The target was the lysozyme inhibitor LprI-like N-terminal domain-containing protein from Bacteroidota, which may be one domain of a longer chain.

Target sequence: MAQRMKIDNTIVGMNKAIQEMSSAYDQLLNKYYNRLLKLLKPQDKATLVTTQKDWLQFRDTESKLIRTLSKDEYSGGGTIKSNIITSSYADLVVKRCIDIFNYYNNIVQSSK

Starting nanobody (VHH), with both chains numbered sequentially from their first residue: EVQLVESGGGLVQAGGSLRLSCVASGITLGISFMAWYRQPPGNERDWVATILLSSTKYADSVKGRFTVSRDNAKNTLYLQMNSLEPEDTATYYCWDIQTEIWGQGTLVTVSS

Predicted starting complex, target first:
């Protein structure tokens, strides 16, 4: 009972830490998305708006797919499925944040 | 409170090498989106490199000569600078992209 409770608390603790990380990087993503948007000429802003909308939809549908594939009938059951789902979501957000920051930074570097 | 402290700067001959350090407190560098910048005398701060997890990117002017890395146990970010040129002369700063906190800087002088 105590060992199972420790394992369950560890999974919950890892999920909370991962969720906090993805929330922080979501905020950072939004910050640099808005900065990038301000650097673009008016006629080009729509391209960025569209790709970010499409990415948000991709993030959500990909997360749904990962959750679907985590069902017992496809994965055989396990105690760390929620960590895999949470970690996969965070990876999507982190990767997008890196990409958006790099787009912003490339413009700033080229104007020097 | 987030603090970043750079060190390792100094006078070096062209073609030489230096390793800069950035010791962090108040953040966990292993999961932080970090950058190195440099400010040549009388000029603006220029981006040098970024690191997040295993993802690194470098300014064209330093590619192949500079390497960013970290030691998570020491919460320290490094910039290994090889084949130094006089145009690398600058005050070097580490920067936490998320909090936008700068270090105090460390001066690198490359003589011909």
């Amino acid at each position: 009972m105590a060992q199972r409770m420790k394992i369950d608390n560890t999974i919950v603790g890892m999920n909370k830490a991962i969720q906090e990380m993805s929330s922080a990087y979501d905020q950072l993503l939004n910050k640099y998305y808005n900065r990038l948007l301000k650097l673009l000429k008016p006629q080009d802003k729509a391209t960025l708006v569209t790709t970010q909308k499409d990415w948000l939809q991709f993030r959500d549908t990909e997360s749904k797919l990962i959750r679907t594939l985590s069902k017992d009938e496809y994965s055989g059951g396990g105690t760390i499925k929620s960590n895999i789902i949470t970690s996969s979501y965070a990876d999507l957000v982190v990767k997008r944040c890196i990409d958006i920051f790099n787009y912003y930074n490339n413009i700033v570097q080229s104007s020097k | 409170e987030v603090q970043l402290v750079e060190s390792g700067g100094g006078l070096v001959q062209a073609g030489g090498s230096l390793r800069l350090s950035c010791v962090a407190s108040g953040i966990t560098l292993g999961i932080s989106f970090m950058a190195w910048y440099r400010q040549p005398p009388g000029n603006e701060r220029d981006w040098v490199a970024t690191i997040l997890l295993s993802s690194t990117k470098y300014a064209d002017s330093v590619k192949g000569r500079f390497t960013v890395s970290r030691d998570n146990a020491k919460n320290t970010l490094y910039l290994q600078m090889n084949s130094l040129e006089p145009e690398d002369t600058a005050t070097y700063y580490c920067w936490d992209i998320q909090t936008e906190i700068w270090g105090q800087g460390t001066l690198v002088t490359v003589s011909s």

Every structure and binding effect described here was computed, not measured, so whether any of these designs really binds is unknown.

The first candidate carried F33G and Q98I. Binding affinity following these mutations was predicted to turn out far lower, and the starting design remained the best design so far. In that design, F33 in CDR1 packed on target residues Y25, I98 and F101 and made a backbone hydrogen bond to Y25, while Q98 in CDR3 packed on Y25 and L28. The model did not place the variant confidently, so its new contacts cannot be read. Glycine has no side chain to fill the greasy site that F33 occupied, which probably contributed, but the effect of Q98I was not isolated.

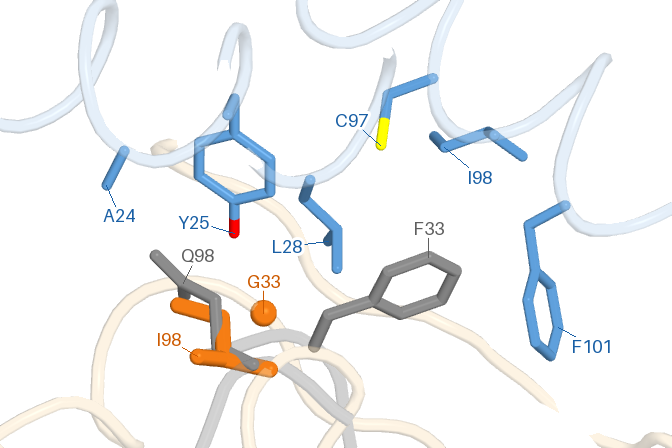
Close-up of F33G and Q98I, with the old side chains in gray, the new ones in orange and target residues A24, Y25, L28, C97, I98 and F101 in blue. In every panel, a dashed line is a polar contact in that particular model; only those that persist from model to model count as bonds in the text.

The second candidate combined S55Y in CDR2 with Q98M in CDR3. Benchmarked against the best design so far, it was predicted to rank higher for binding, and both mutations were carried forward. S55 had made only marginal contact with target I98; Y55 packed on I98 and hydrogen-bonded to N102. M98 kept the packing on Y25 and L28 and added A24. W47 lost its packing on N105, apparently a tolerable cost. The likely reason for the gain is the added nonpolar contact, though the two mutations cannot be ranked against each other.

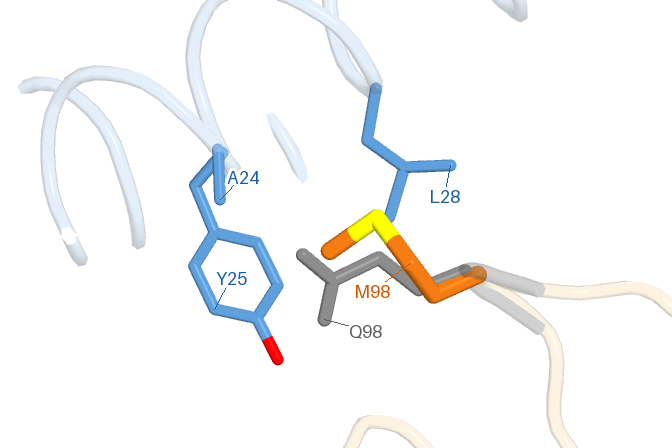
Close-up of Q98M beside target residues A24, Y25 and L28.

The next candidate carried L52S and E100Q. It seems from the predictions that this pair, when placed in the best design so far, was strongly unfavorable to binding, and neither mutation was kept. L52 in CDR2 had packed on target Y25, V94 and I98, and E100 in CDR3 had formed salt bridges with K31 and R35. No reliable pose was obtained for the variant. Glutamine is neutral and cannot form those salt bridges, and serine offers little nonpolar surface, so either loss could have contributed.

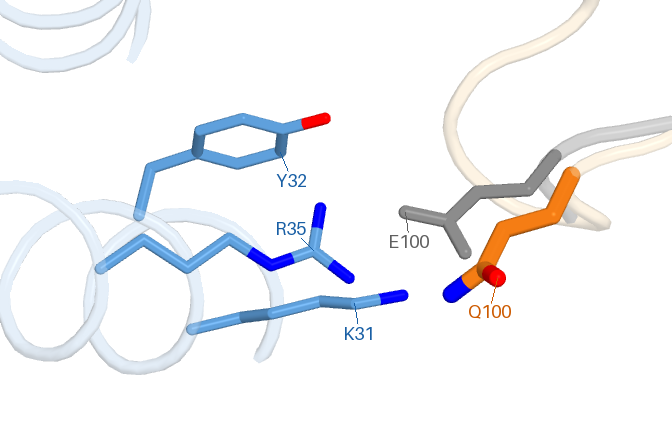
Close-up of E100Q, with the variant laid onto the earlier design's pose, beside target residues K31, Y32 and R35.

The fourth candidate introduced G30R in CDR1 and K57R in CDR2. Our model estimated that the pair boosted binding, and the design carrying both became the best so far. R30 made no steady contact with the target, as G30 had not. At position 57, lysine had hydrogen-bonded to target N106, whereas arginine hydrogen-bonded to both N102 and N106 and packed on N102. W47 regained N105, and T50 regained packing on F101. Arginine's larger polar group plausibly suits this asparagine-rich patch better, although G30R was never tested separately.

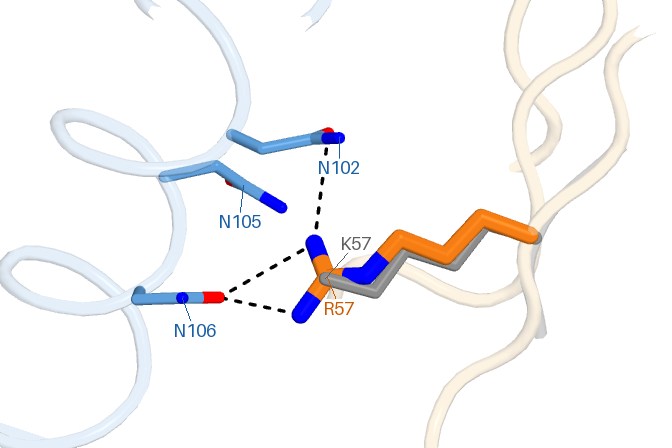
Close-up of K57R beside target residues N102, N105 and N106.

The fifth candidate paired S32A with F33M, both in CDR1. Binding affinity following these mutations was predicted to turn out far lower, so S32 and F33 were retained. S32 had made only slight contact with target Y25, and A32 made none that was steady. M33 packed on L28, C97, I98 and F101, but lost both the packing on Y25 and the backbone hydrogen bond to it. Several contacts appeared elsewhere, including a hydrogen bond from Y37 to N105. Losing the anchor at Y25 may explain the drop, but the contacts do not show which mutation caused it.

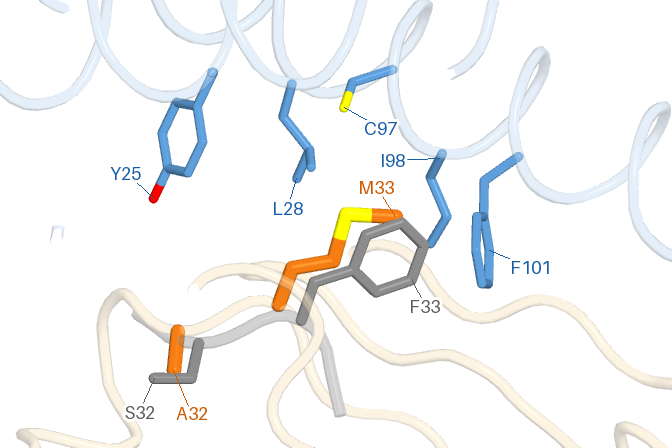
Close-up of F33M and S32A beside target residues Y25, L28, C97, I98 and F101.

The sixth candidate carried S32W and L52R. Benchmarked against the best design so far, it was predicted to rank far lower for binding, and it was set aside. W32 packed on target V94 and I98, but R52 made only marginal contact with N102, N105 and N106, in place of the packing L52 had made on Y25, V94 and I98. The nanobody also adopted a different pose. Putting a charged side chain where a nonpolar one had packed is a plausible cause of that shift, though the bulky tryptophan could equally be involved.

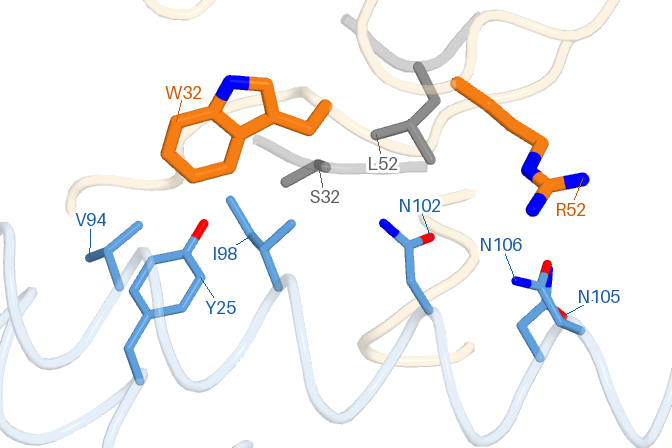
Close-up of L52R and S32W, with the old binder laid onto the new pose, beside target residues Y25, V94, I98, N102, N105 and N106.

The seventh candidate carried R57K and M98Q, returning both positions to their starting residues. It seems from the predictions that this pair, when placed in the best design so far, was unfavorable to binding, and R57 and M98 stayed. K57 only grazed target N102 and N106, where R57 had hydrogen-bonded to both. Q98 gained a hydrogen bond to Y25 but lost the packing on A24. The weaker contact at position 57 and the more polar side chain at 98 both fit the result, which does not separate them.

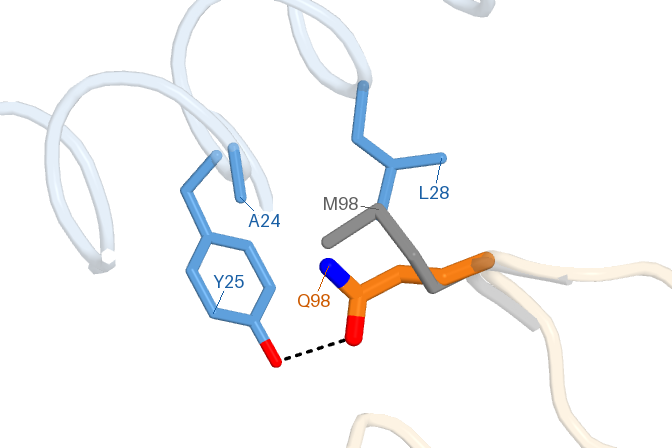
Close-up of M98Q beside target residues A24, Y25 and L28.

The eighth candidate combined I31F in CDR1 with Y55H in CDR2. Our model estimated that it diminished binding, and the best design so far was unchanged. F31 kept what I31 had: packing on target M21 and a backbone hydrogen bond to Y25. H55 packed on K95 and I98 but lost the hydrogen bond to N102 that Y55 had made. Packing by W47 on N105 and by T50 on F101 also disappeared. The missing hydrogen bond may account for part of the decline.

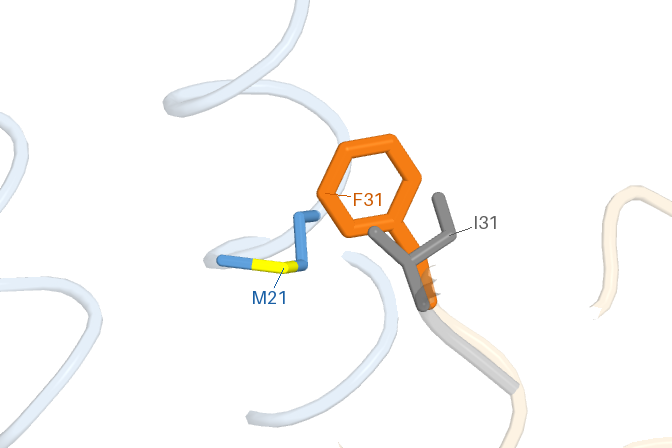
Close-up of I31F beside target residue M21.

The ninth candidate carried two CDR3 mutations, M98Y and E100D. Binding affinity following them was predicted to turn out far lower, and neither was adopted. M98 had packed on target A24, Y25 and L28, and E100 had bridged K31 and R35. The variant had no trustworthy pose. Aspartate keeps the negative charge but is shorter, so it may not reach both basic residues as well; tyrosine's bulk at position 98 is another possible cause.

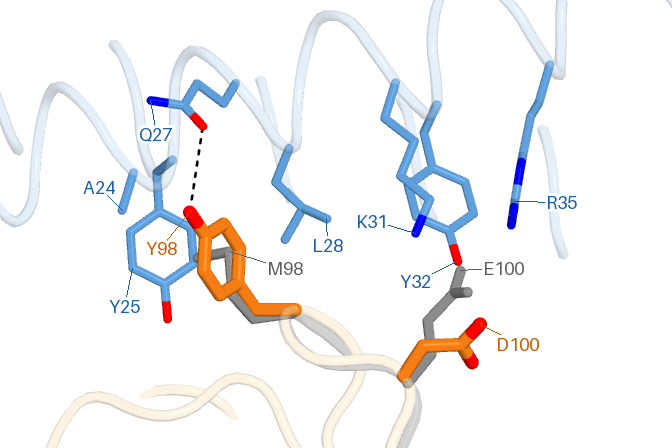
Close-up of M98Y and E100D beside target residues A24, Y25, Q27, L28, K31, Y32 and R35.

The tenth candidate paired F33M with I97V. Benchmarked against the best design so far, it was predicted to rank higher for binding, and both mutations were carried forward. This time M33 kept the backbone hydrogen bond to target Y25 and packed on Y25, C97, I98 and F101. V97 in CDR3 preserved the packing of I97 on L28, Y32 and F101. Y55 gained a hydrogen bond to D91, L53 packed on V94, and T50 reached I98, while L52 lost I98. Methionine's flexible nonpolar side chain appears compatible with this site when the Y25 contacts are retained.

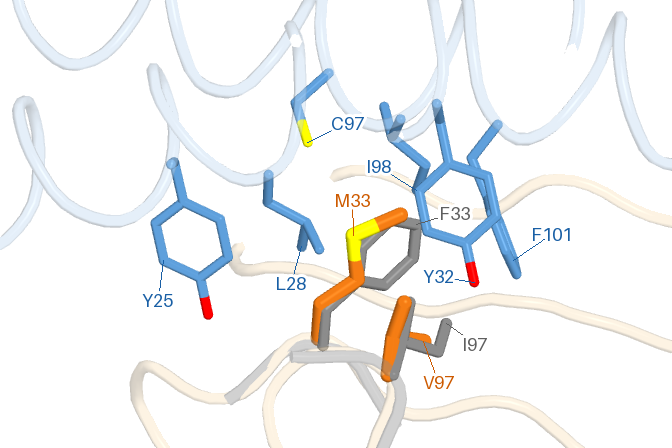
Close-up of F33M and I97V beside target residues Y25, L28, Y32, C97, I98 and F101.

The eleventh candidate carried Y55R and V97I. It seems from the predictions that this pair, when placed in the best design so far, was strongly unfavorable to binding, and Y55 and V97 remained. Y55 had hydrogen-bonded to target D91 and packed on D91, V94, K95 and I98. R55 formed a salt bridge with D91 but packed only on I98, and I97 kept all the contacts of V97. M33 lost C97, and T50 lost both I98 and F101. One new salt bridge apparently did not repay the lost packing.

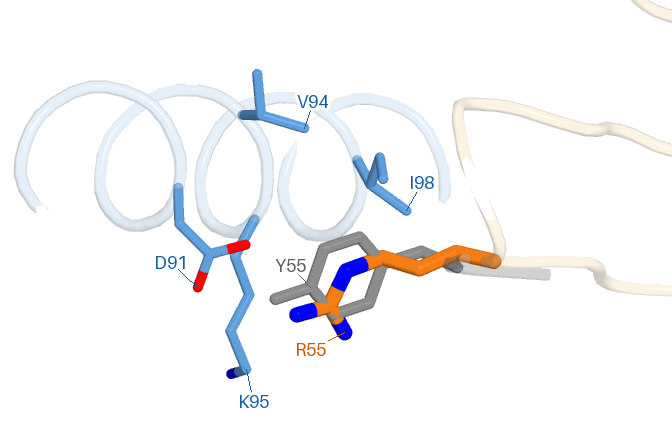
Close-up of Y55R beside target residues D91, V94, K95 and I98.

The twelfth candidate carried M33F and R57K. Our model estimated that the pair diminished binding, and it was not adopted. F33 kept the backbone hydrogen bond to target Y25 and most of the packing, losing only C97. R57 by now formed a salt bridge with D99 and packed on I98 and N102, despite lying near the like-charged K95; K57 kept only the packing on N102. T50 again lost I98 and F101. The missing salt bridge is a reasonable explanation, but M33F may also have contributed.

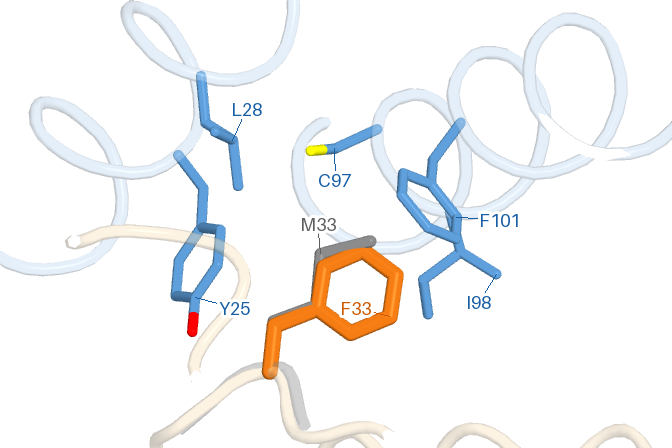
Close-up of M33F beside target residues Y25, L28, C97, I98 and F101.

The thirteenth candidate carried I31N in CDR1 and I51F in CDR2. Binding affinity following these mutations was predicted to turn out lower, and both were dropped. N31 retained the packing on target M21 and the backbone hydrogen bond to Y25. I51 had only brushed I98, and F51 made no steady contact. These small changes do not clearly explain the result, although a polar asparagine is probably a poorer partner for M21 than isoleucine.

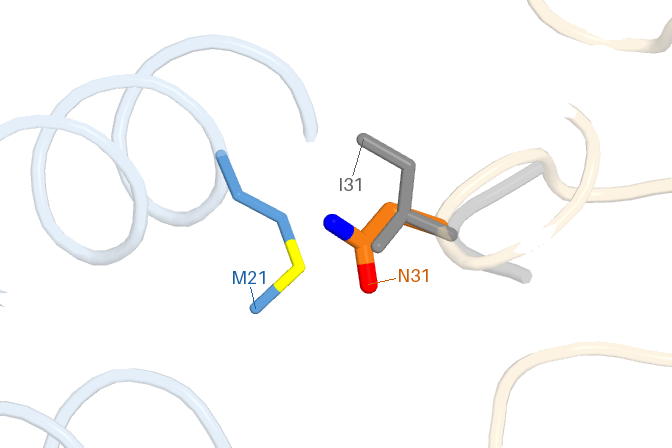
Close-up of I31N beside target residue M21.

The fourteenth candidate carried M33N and W95E. Benchmarked against the best design so far, it was predicted to rank far lower for binding, and it was not carried forward. M33 had packed on target Y25, C97, I98 and F101, and W95 in CDR3 had packed on F101. The prediction gave no dependable pose. Both mutations put polar or charged groups against a largely nonpolar surface, which probably disfavors binding.

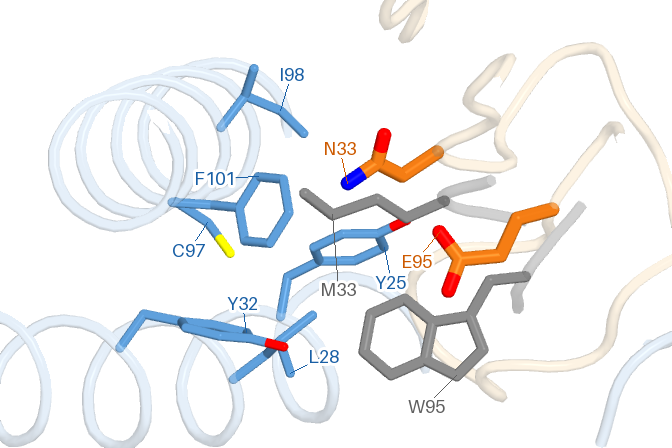
Close-up of M33N and W95E beside target residues Y25, L28, Y32, C97, I98 and F101.

The fifteenth candidate carried M33V and L53M. It seems from the predictions that this pair, when placed in the best design so far, was strongly unfavorable to binding, and M33 and L53 were kept. L53 in CDR2 had packed on target V94. Again the variant's position was too uncertain to interpret. Valine is nonpolar but shorter than methionine and may fill the site at position 33 less well; the part played by L53M is unknown.

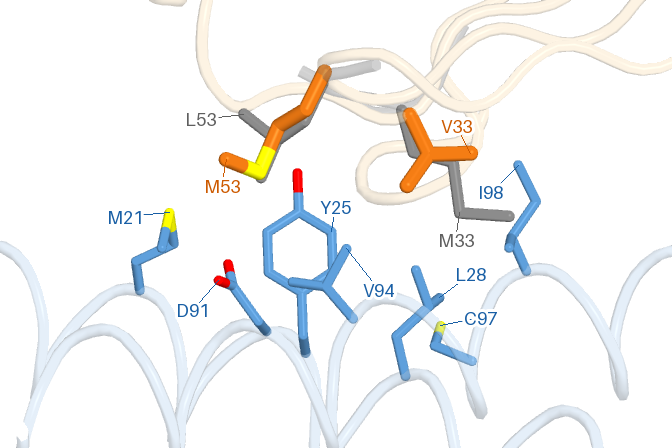
Close-up of M33V and L53M beside target residues M21, Y25, L28, D91, V94, C97 and I98.

The sixteenth candidate carried T50D and Y55L, both in CDR2. Our model estimated that the pair greatly diminished binding, and it was rejected. T50 had packed on target I98 and F101, and Y55 had combined its hydrogen bond to D91 with broad packing. The variant's placement on the target could not be trusted. Aspartate would set a negative charge against nonpolar I98 and F101, while leucine cannot make a side-chain hydrogen bond; the two effects were not separated.

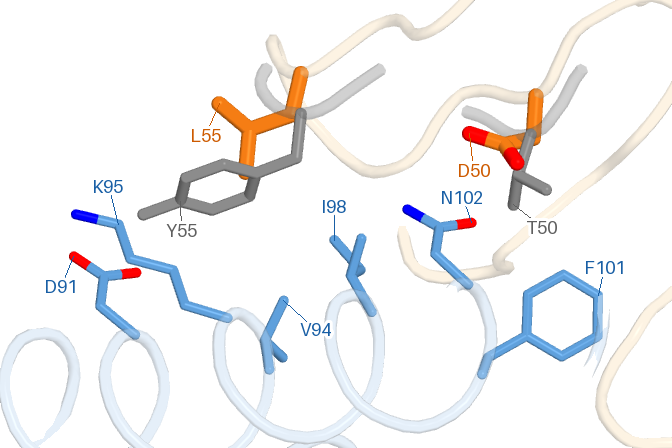
Close-up of Y55L and T50D beside target residues D91, V94, K95, I98, F101 and N102.

The seventeenth candidate carried I31F and Y55S. Binding affinity following these mutations was predicted to turn out far lower, so the best design so far stood. F31 kept the contacts of I31 and added packing on target M5. S55 packed only on I98, losing the hydrogen bond to D91 and the packing on D91, V94 and K95. Serine's small side chain probably cannot replace tyrosine's broad contact.

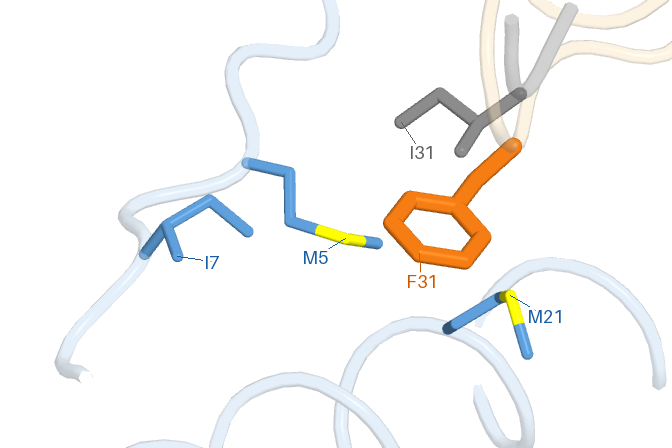
Close-up of I31F beside target residues M5, I7 and M21.

The best design overall was therefore the one from the tenth candidate, carrying G30R, F33M, S55Y, K57R, I97V and Q98M. It was predicted to bind far better than the starting nanobody, with a confident interface.

Final sequence: EVQLVESGGGLVQAGGSLRLSCVASGITLRISMMAWYRQPPGNERDWVATILLSYTRYADSVKGRFTVSRDNAKNTLYLQMNSLEPEDTATYYCWDVMTEIWGQGTLVTVSS

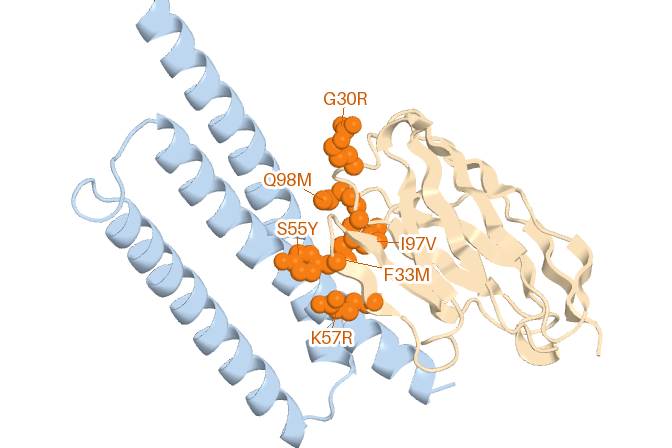
The whole final complex, with the target in pale blue, the binder in pale orange and the side chains that differ from the start shown as orange spheres.

Taken together, the predictions favor a binder that covers the target's nonpolar surface around Y25, L28, V94, I98 and F101 and places polar or charged groups only where they have partners. Binder position 33 favors a large nonpolar side chain: phenylalanine and methionine both appeared in the stronger designs, while candidates with glycine, asparagine or valine there fell far behind. Methionine also fared badly alongside S32A, so its benefit may depend on context. Position 98 favors methionine, and position 52 leucine. Position 55 favors tyrosine, which combines packing with a hydrogen bond; histidine, arginine, leucine and serine all appeared in weaker candidates. Position 57 favors arginine over lysine near target N102 and D99, and position 100 favors glutamate facing K31 and R35. Polar or charged replacements at positions 52 and 95, and a negative charge at position 50, are best avoided. Since every candidate carried two mutations, these preferences are inferences rather than isolated effects, and they await experimental testing.